# A nanobody interface with a YlmC/YmxH sporulation protein

The surface this nanobody covers combines a strand edge, a patch of polar side chains and a helical segment bearing neighbouring phenylalanines. It belongs to a YlmC/YmxH family sporulation protein from Eubacteriaceae, of which the sequence shown may be one domain. Every structure and binding effect described here is computed, not measured.

Target: MHLEELKNRIIVNINNGEKLGVLGNCDLKIDEKQGKIEAVLIPQGKARKFFSGEVEYLTIPWDSIVKIGMDTIMVNLEK

Starting nanobody: QVQLVESGGGLVQAGGSLRLSCAASGLTFIPLAMGWFRQAPGKEREFVAAISWSGSTDYADSVKGRFTISRDNSKNTQYLQMNSLKPEDTAVYYCAANVKNPWRPGSYIAYWGQGTQVTVSS

Backbone model:
Amino acid sequence: MHLEELKNRIIVNINNGEKLGVLGNCDLKIDEKQGKIEAVLIPQGKARKFFSGEVEYLTIPWDSIVKIGMDTIMVNLEK
Amino acid sequence: QVQLVESGGGLVQAGGSLRLSCAASGLTFIPLAMGWFRQAPGKEREFVAAISWSGSTDYADSVKGRFTISRDNSKNTQYLQMNSLKPEDTAVYYCAANVKNPWRPGSYIAYWGQGTQVTVSS
Repeated sequence: MHLEELKNRIIVNINNGEKLGVLGNCDLKIDEKQGKIEAVLIPQGKARKFFSGEVEYLTIPWDSIVKIGMDTIMVNLEK
Repeated sequence: QVQLVESGGGLVQAGGSLRLSCAASGLTFIPLAMGWFRQAPGKEREFVAAISWSGSTDYADSVKGRFTISRDNSKNTQYLQMNSLKPEDTAVYYCAANVKNPWRPGSYIAYWGQGTQVTVSS
């Protein structure tokens, strides 16, 4: 499965059903020493703020992904 | 290549309505946000309305309750419904989209349309 195939999928927190973002808008944090993905950086904010140049991020651990579906990427964010 | 094309501008009397359309081509995934800005002669470009990837909306205080941003079930077109128009709404209206920059981590590119003139006569 190529990363390009996932870019339109919506990231959803299964604990509360909250839509967190679209993968194609995210960055990935890489552990360069181990060559593995550590986290997904999901842009956050109100629609207006995305045009102001100040984008804040929610960091999601890569291992929080529980399932990749046809239209969604399901994460489990427990605190 | 991403292209945004506005339509629906024109001349209308105060109190009237117009519906602006923005057709997008070349988008390969859902943009972070889409929106409308306007610029009157001698003034700086100002924010009018935005709609996010999730469908949430924001409006400038000067247009709240009169303007509604929406998108078609097709992801290629967004609209700005402008009701109760005032002479102060006279401006060139620009469609915009904020899209992930594939060449720089953490970076986004704003694409702009050519603008459509809206003139509200008193």

Numbering runs sequentially along each chain and follows no antibody scheme. Each mutant is made from, and compared with, the best binder so far, called the incumbent.

## CDR2, CDR3 and the polar patch

S54->T enlarges a CDR2 serine with no lasting target contact. Predicted target engagement is reduced. T54 also stays clear, while binder K100 loses its salt bridge to target D27 and binder I30 loses contact with target N8 and V22. Nothing local explains these shifts.

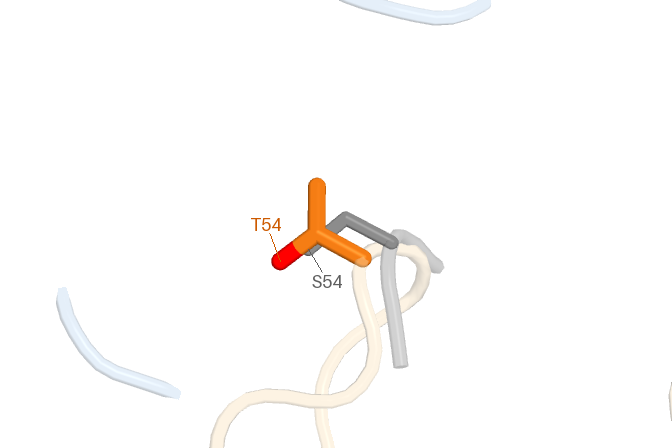
S54->T, with the old side chain gray and the new orange; target residues, blue in close-ups, are too distant to appear. Only one of the repeated predictions is pictured each time, with dashes for its possible hydrogen bonds; the text goes by what most predictions agree on, which may be fewer bonds.

K100->R, W103->S and G106->R alter CDR3, where K100 touches target N25 and D27, W103 has no stable partner, and the G106 backbone bonds to target D27. The computed verdict is neutral. R100 keeps target N25 and bonds to the G24 backbone, while R106 meets target Y57, perhaps offsetting the lost D27 interactions.

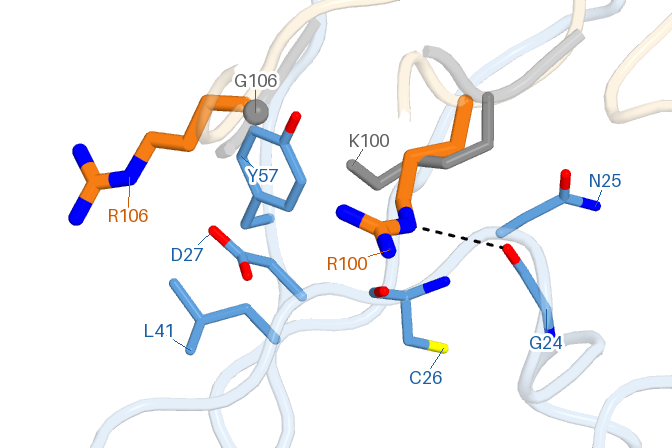
K100->R and G106->R beside target G24, N25, D27 and Y57.

If K100->S alone removes the lysine lying against target N25 and D27, the prediction is essentially unchanged. Serine bonds to the target G24 backbone instead, suggesting that this salt bridge is replaceable.

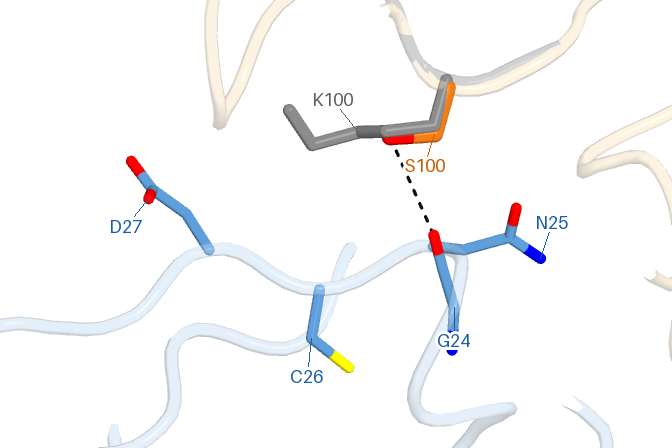
K100->S beside target G24, N25 and D27.

M34->E, W53->D and W103->S come together. M34 grazes target F51, W53 covers the target strand from K19 to V22, and W103 has no steady contact. The mutant is predicted to bind better and becomes the incumbent. D53 retains target G21 and V22 while hydrogen-bonding to the V22 backbone and N25. Since E34 and S103 gain no contacts, these bonds are a plausible cause, though no mutation is isolated.

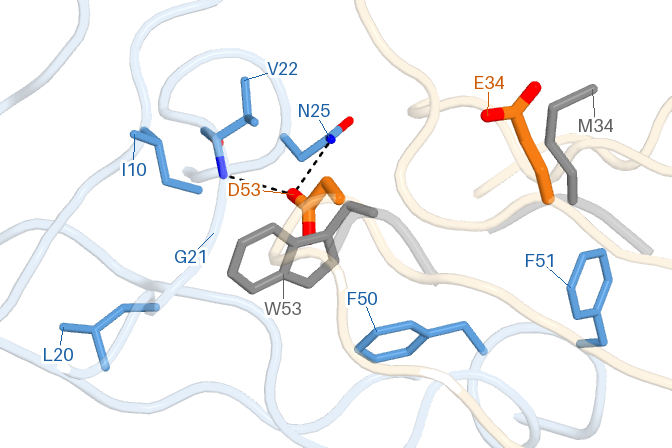
W53->D and M34->E with target G21, V22, N25 and F51.

G106->R now replaces a glycine that only brushes target Y57. Modelled engagement improves, and the mutation is kept. R106 lies against target Y57 and forms a salt bridge with D27, as suits a long cation beside a ring and an acid. That bridge is absent from the earlier R106 mutant, which may explain the different outcomes.

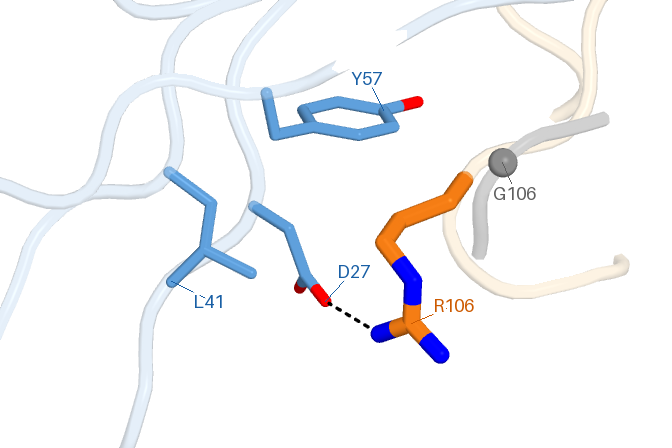
G106->R with target D27, L41 and Y57.

## Around the target's phenylalanines

E34->D, A50->L and Y59->E change residues that respectively graze target F51, touch A47 and form a backbone bond to R48. The computed verdict is destabilizing for binding. D34 and E59 preserve their contacts, and L50 adds target R48 and F51, but binder S52 loses target A47 and F50. Leucine may crowd this region.

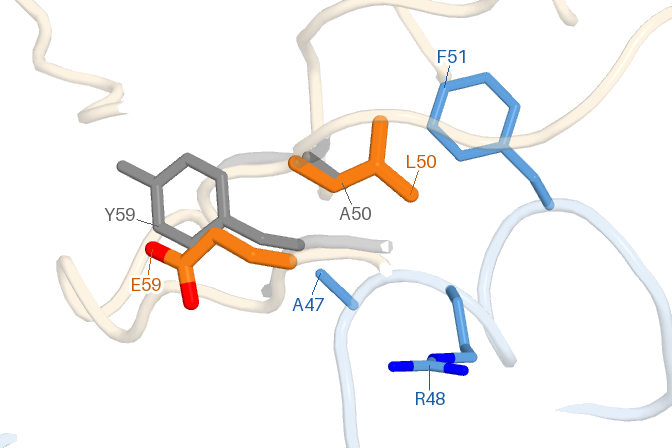
A50->L and Y59->E with target A47, R48 and F51.

I30->K, L32->S and G35->W alter CDR1. The I30 backbone bonds to target N8 and N25, L32 sits among target N25, P43 and F50, and G35 skims target F51. If all are introduced, predicted binding is severely impaired. No reliable pose emerges, so lost hydrophobic packing and crowding remain conjectures.

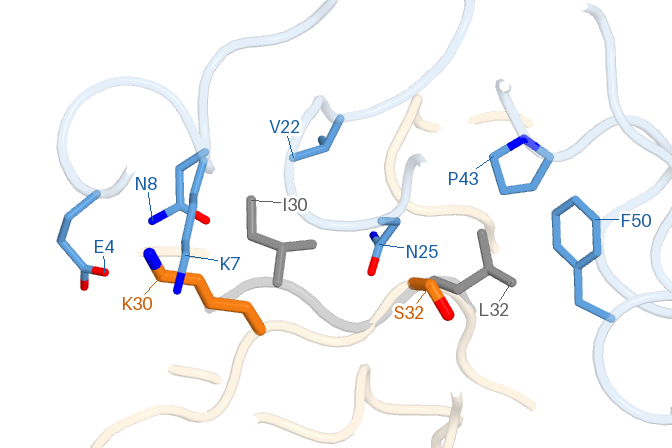
L32->S and I30->K, overlaid on the incumbent's pose, near target N8, N25, P43 and F50.

L32->H, S54->W and P105->Y replace that same leucine, a serine touching target K19 and a proline grazing target D27. In the model, this binder is far inferior. H32 keeps the leucine's partners, W54 spreads over target I10 and K19 to G21, and Y105 meets target D27. However, binder S52 and D53 lose packing. Added bulk, or polar histidine in a greasy site, may outweigh the new contacts.

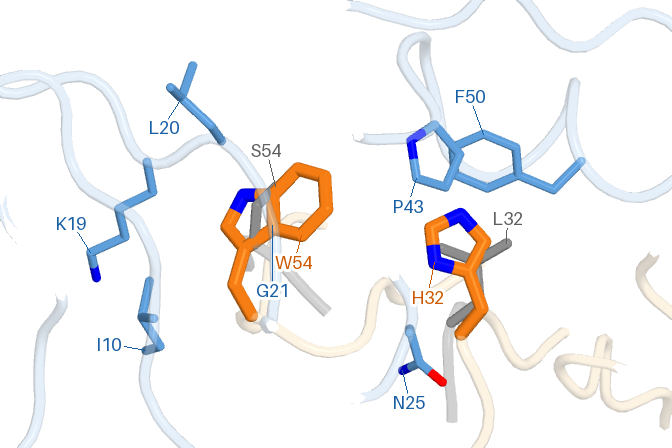
S54->W and L32->H with target I10, K19, P43 and F50.

A97->T changes a CDR3 alanine at the fringe of target F51. Predicted engagement is comparable to the incumbent's. Threonine remains just as peripheral, which probably explains the tolerance.

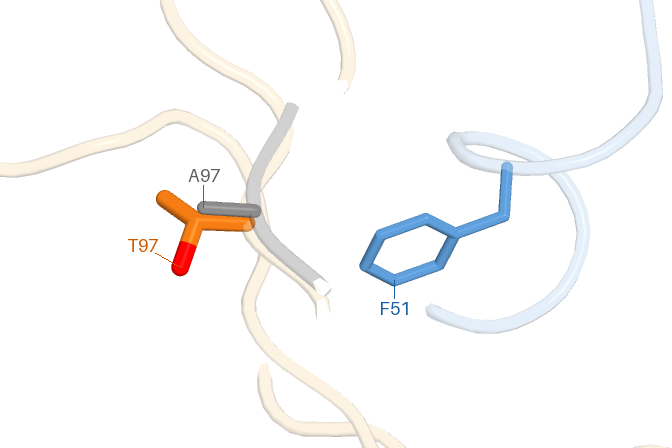
A97->T near target F51.

A33->F enlarges a CDR1 alanine nestled against target F50 and F51. The computed verdict is strongly destabilizing for binding. F33 also reaches target A47, but binder A50 loses that partner and binder S52 loses target A47 and F50. The ring apparently wedges CDR2 away from the helix.

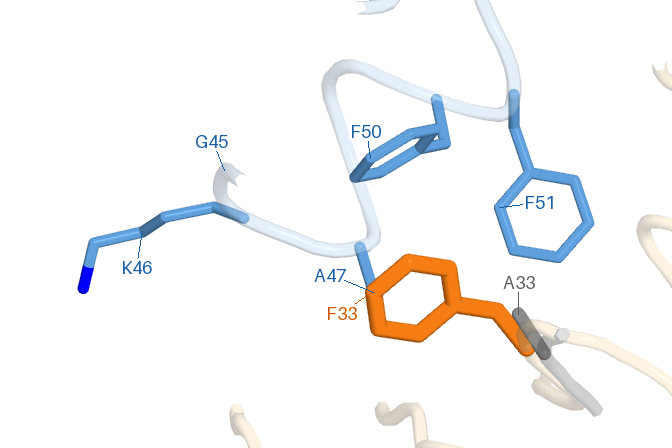
A33->F with target A47, F50 and F51.

## The flanking loop contacts

If F29->Y adds a hydroxyl to the CDR1 ring resting on target G24, expected binding is about the same. Y29 hydrogen-bonds to that residue's backbone, perhaps merely replacing a bond to water.

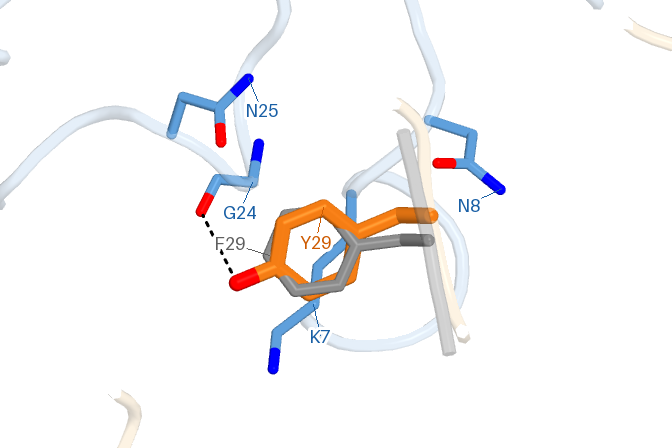
F29->Y near target K7, N8, G24 and N25.

D58->M, A97->L and Y108->D span CDR2 and CDR3. D58 touches target K46 and pairs with R48, A97 skims target F51, and Y108 contacts target N25, V55 and Y57. Predicted binding is far inferior. M58 only grazes the target, and L97 and D108 have no lasting contacts. Losing the charge pair and the tyrosine's hydrogen bonds probably matters, in unknown proportions.

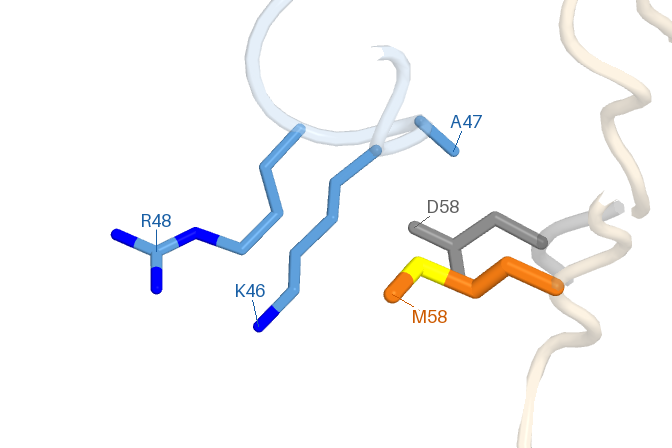
D58->M beside target K46, A47 and R48.

F29->V, S52->N and D53->E affect residues contacting, respectively, target G24; A47 and F50; and G21, V22 and N25. Modelled engagement is reduced. These contacts persist, and N52 adds a bond to the target G45 backbone. The cost may be indirect, since binder D58 loses its salt bridge and binder N98 leaves target F51.

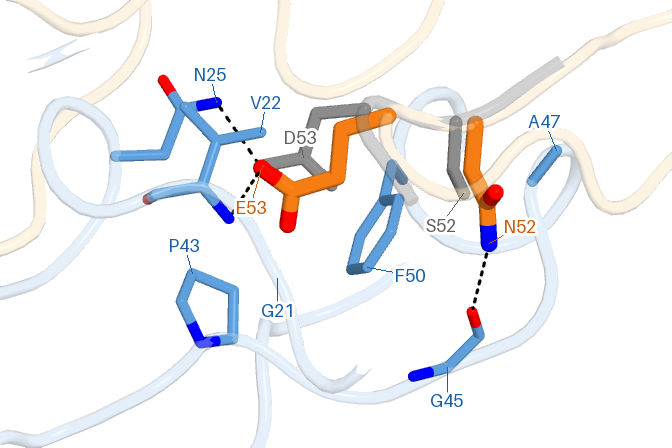
D53->E and S52->N with target V22, N25, G45 and F50.

E34->M, D53->W and R106->G restore starting residues where the incumbent grazes target F51, bonds to V22 and N25, and pairs with D27. The computed verdict is strongly destabilizing for binding. W53 covers the strand without the aspartate's hydrogen bonds, and G106 offers only a backbone bond to target Y57. Because binder S103 remains, it seems insufficient to explain the earlier gain.

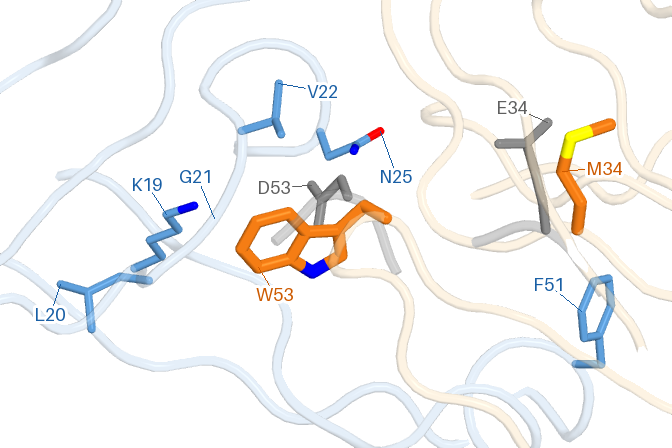
D53->W and E34->M with target K19 to V22, N25 and F51.

D53->Y, D58->W and K100->E replace the aspartate bonded to target V22 and N25, the aspartate paired with target R48, and the lysine against target N25. If they are combined, severe impairment is predicted. The binder cannot be placed with confidence; lost polar pairing and repulsion from target D27 are only possibilities.

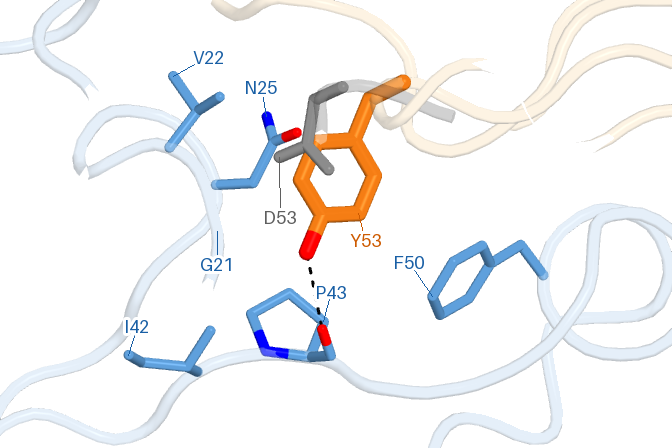
D53->Y near target G21, V22, N25 and F50.

## The aromatic patch and its margins

A97->D puts a charge where alanine skims target F51. Predicted binding is on par with the incumbent's. Aspartate likewise hardly reaches the target, suggesting that this position contributes little to the interface.

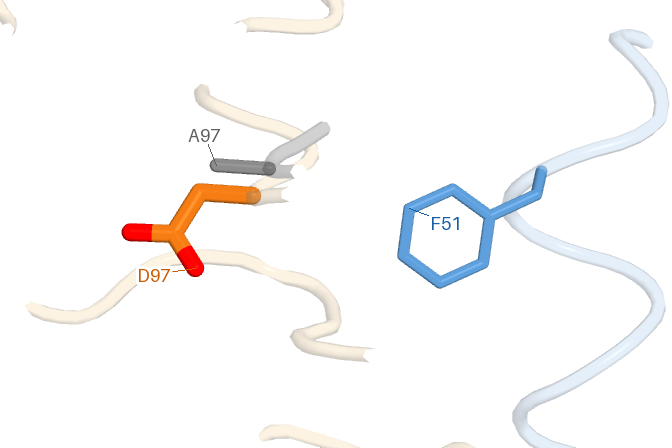
A97->D near target F51.

S52->Q, S54->A and Y59->S change CDR2 residues touching target A47 and F50, K19, and R48, respectively. Modelled engagement is comparable. Q52 retains target F50, A54 adds target G21, and S59 keeps the backbone bond to target R48, which seems to need no particular side chain.

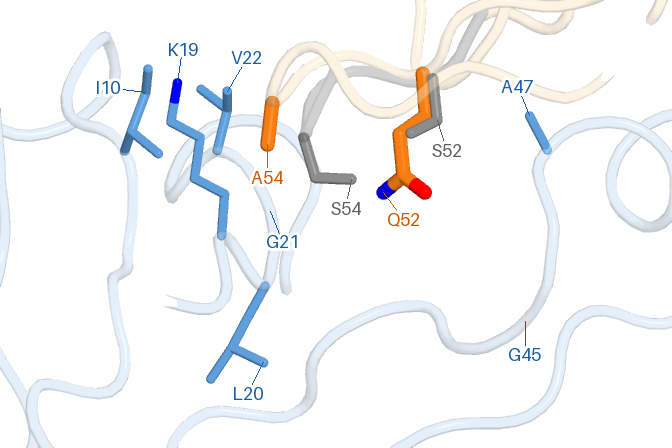
S54->A and S52->Q with target K19, G21 and A47.

F29->G, N98->L and R104->L come together. F29 rests on target G24, N98 bonds to the target F50 backbone and touches F51, and R104 has no steady partner. The computed verdict is stabilizing for binding, and all are kept. L98 packs against both target phenylalanines, G29 merely brushes target N8, and L104 stays clear. Hydrophobic matching at position 98 may outweigh the loss of binder S52's packing and D58's salt bridge, but its share is not isolated.

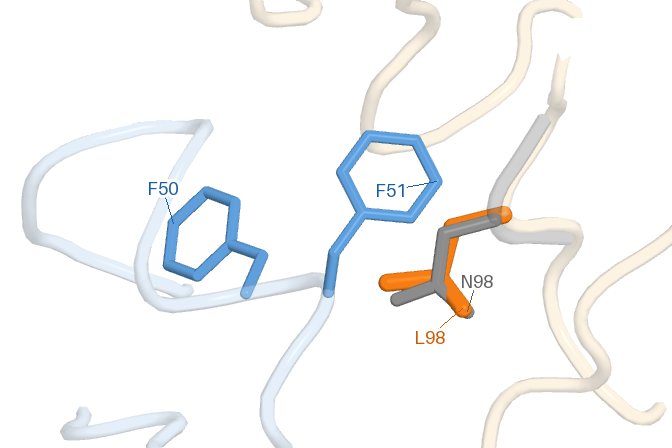
N98->L against target F50 and F51.

## The interface as a whole

This last mutant is the best overall and is predicted to bind far better than the start. It carries F29->G, M34->E, W53->D, N98->L, W103->S, R104->L and G106->R.

Final nanobody: QVQLVESGGGLVQAGGSLRLSCAASGLTGIPLAEGWFRQAPGKEREFVAAISDSGSTDYADSVKGRFTISRDNSKNTQYLQMNSLKPEDTAVYYCAALVKNPSLPRSYIAYWGQGTQVTVSS

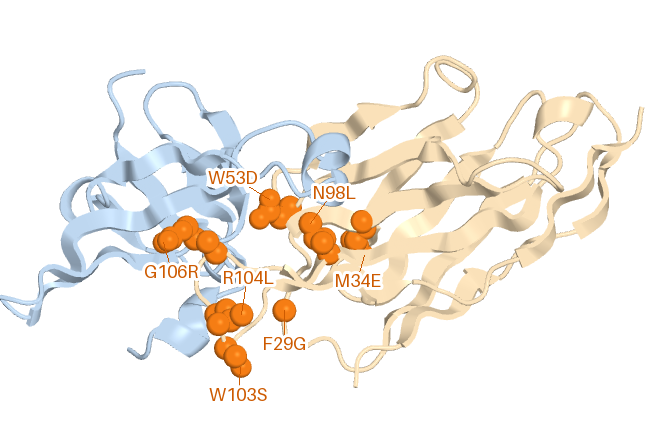
The final complex, with the target pale blue, the binder pale orange and side chains that differ from the start as orange spheres.

The predictions favor a close hydrophobic fit around target F50 and F51, supplied by binder L32, F37 and L98 together with small alanines at 33, 50 and 96. Around it they favor specific polar partners: aspartate at 53 for target V22 and N25, arginine at 106 for target D27 and Y57, aspartate at 58 beside target K46 and R48, and tyrosine at 108 for target N25 and Y57. Of these, only A33 and R106 are supported by single mutations; the others rest on grouped mutations or modelled contacts.

Binder positions 29, 97 and 100 tolerate some variation. The models argue against a large ring at 33 and, less directly, against bulk at 50, aromatics at 53, polar residues at 32, and giving up D58 or Y108.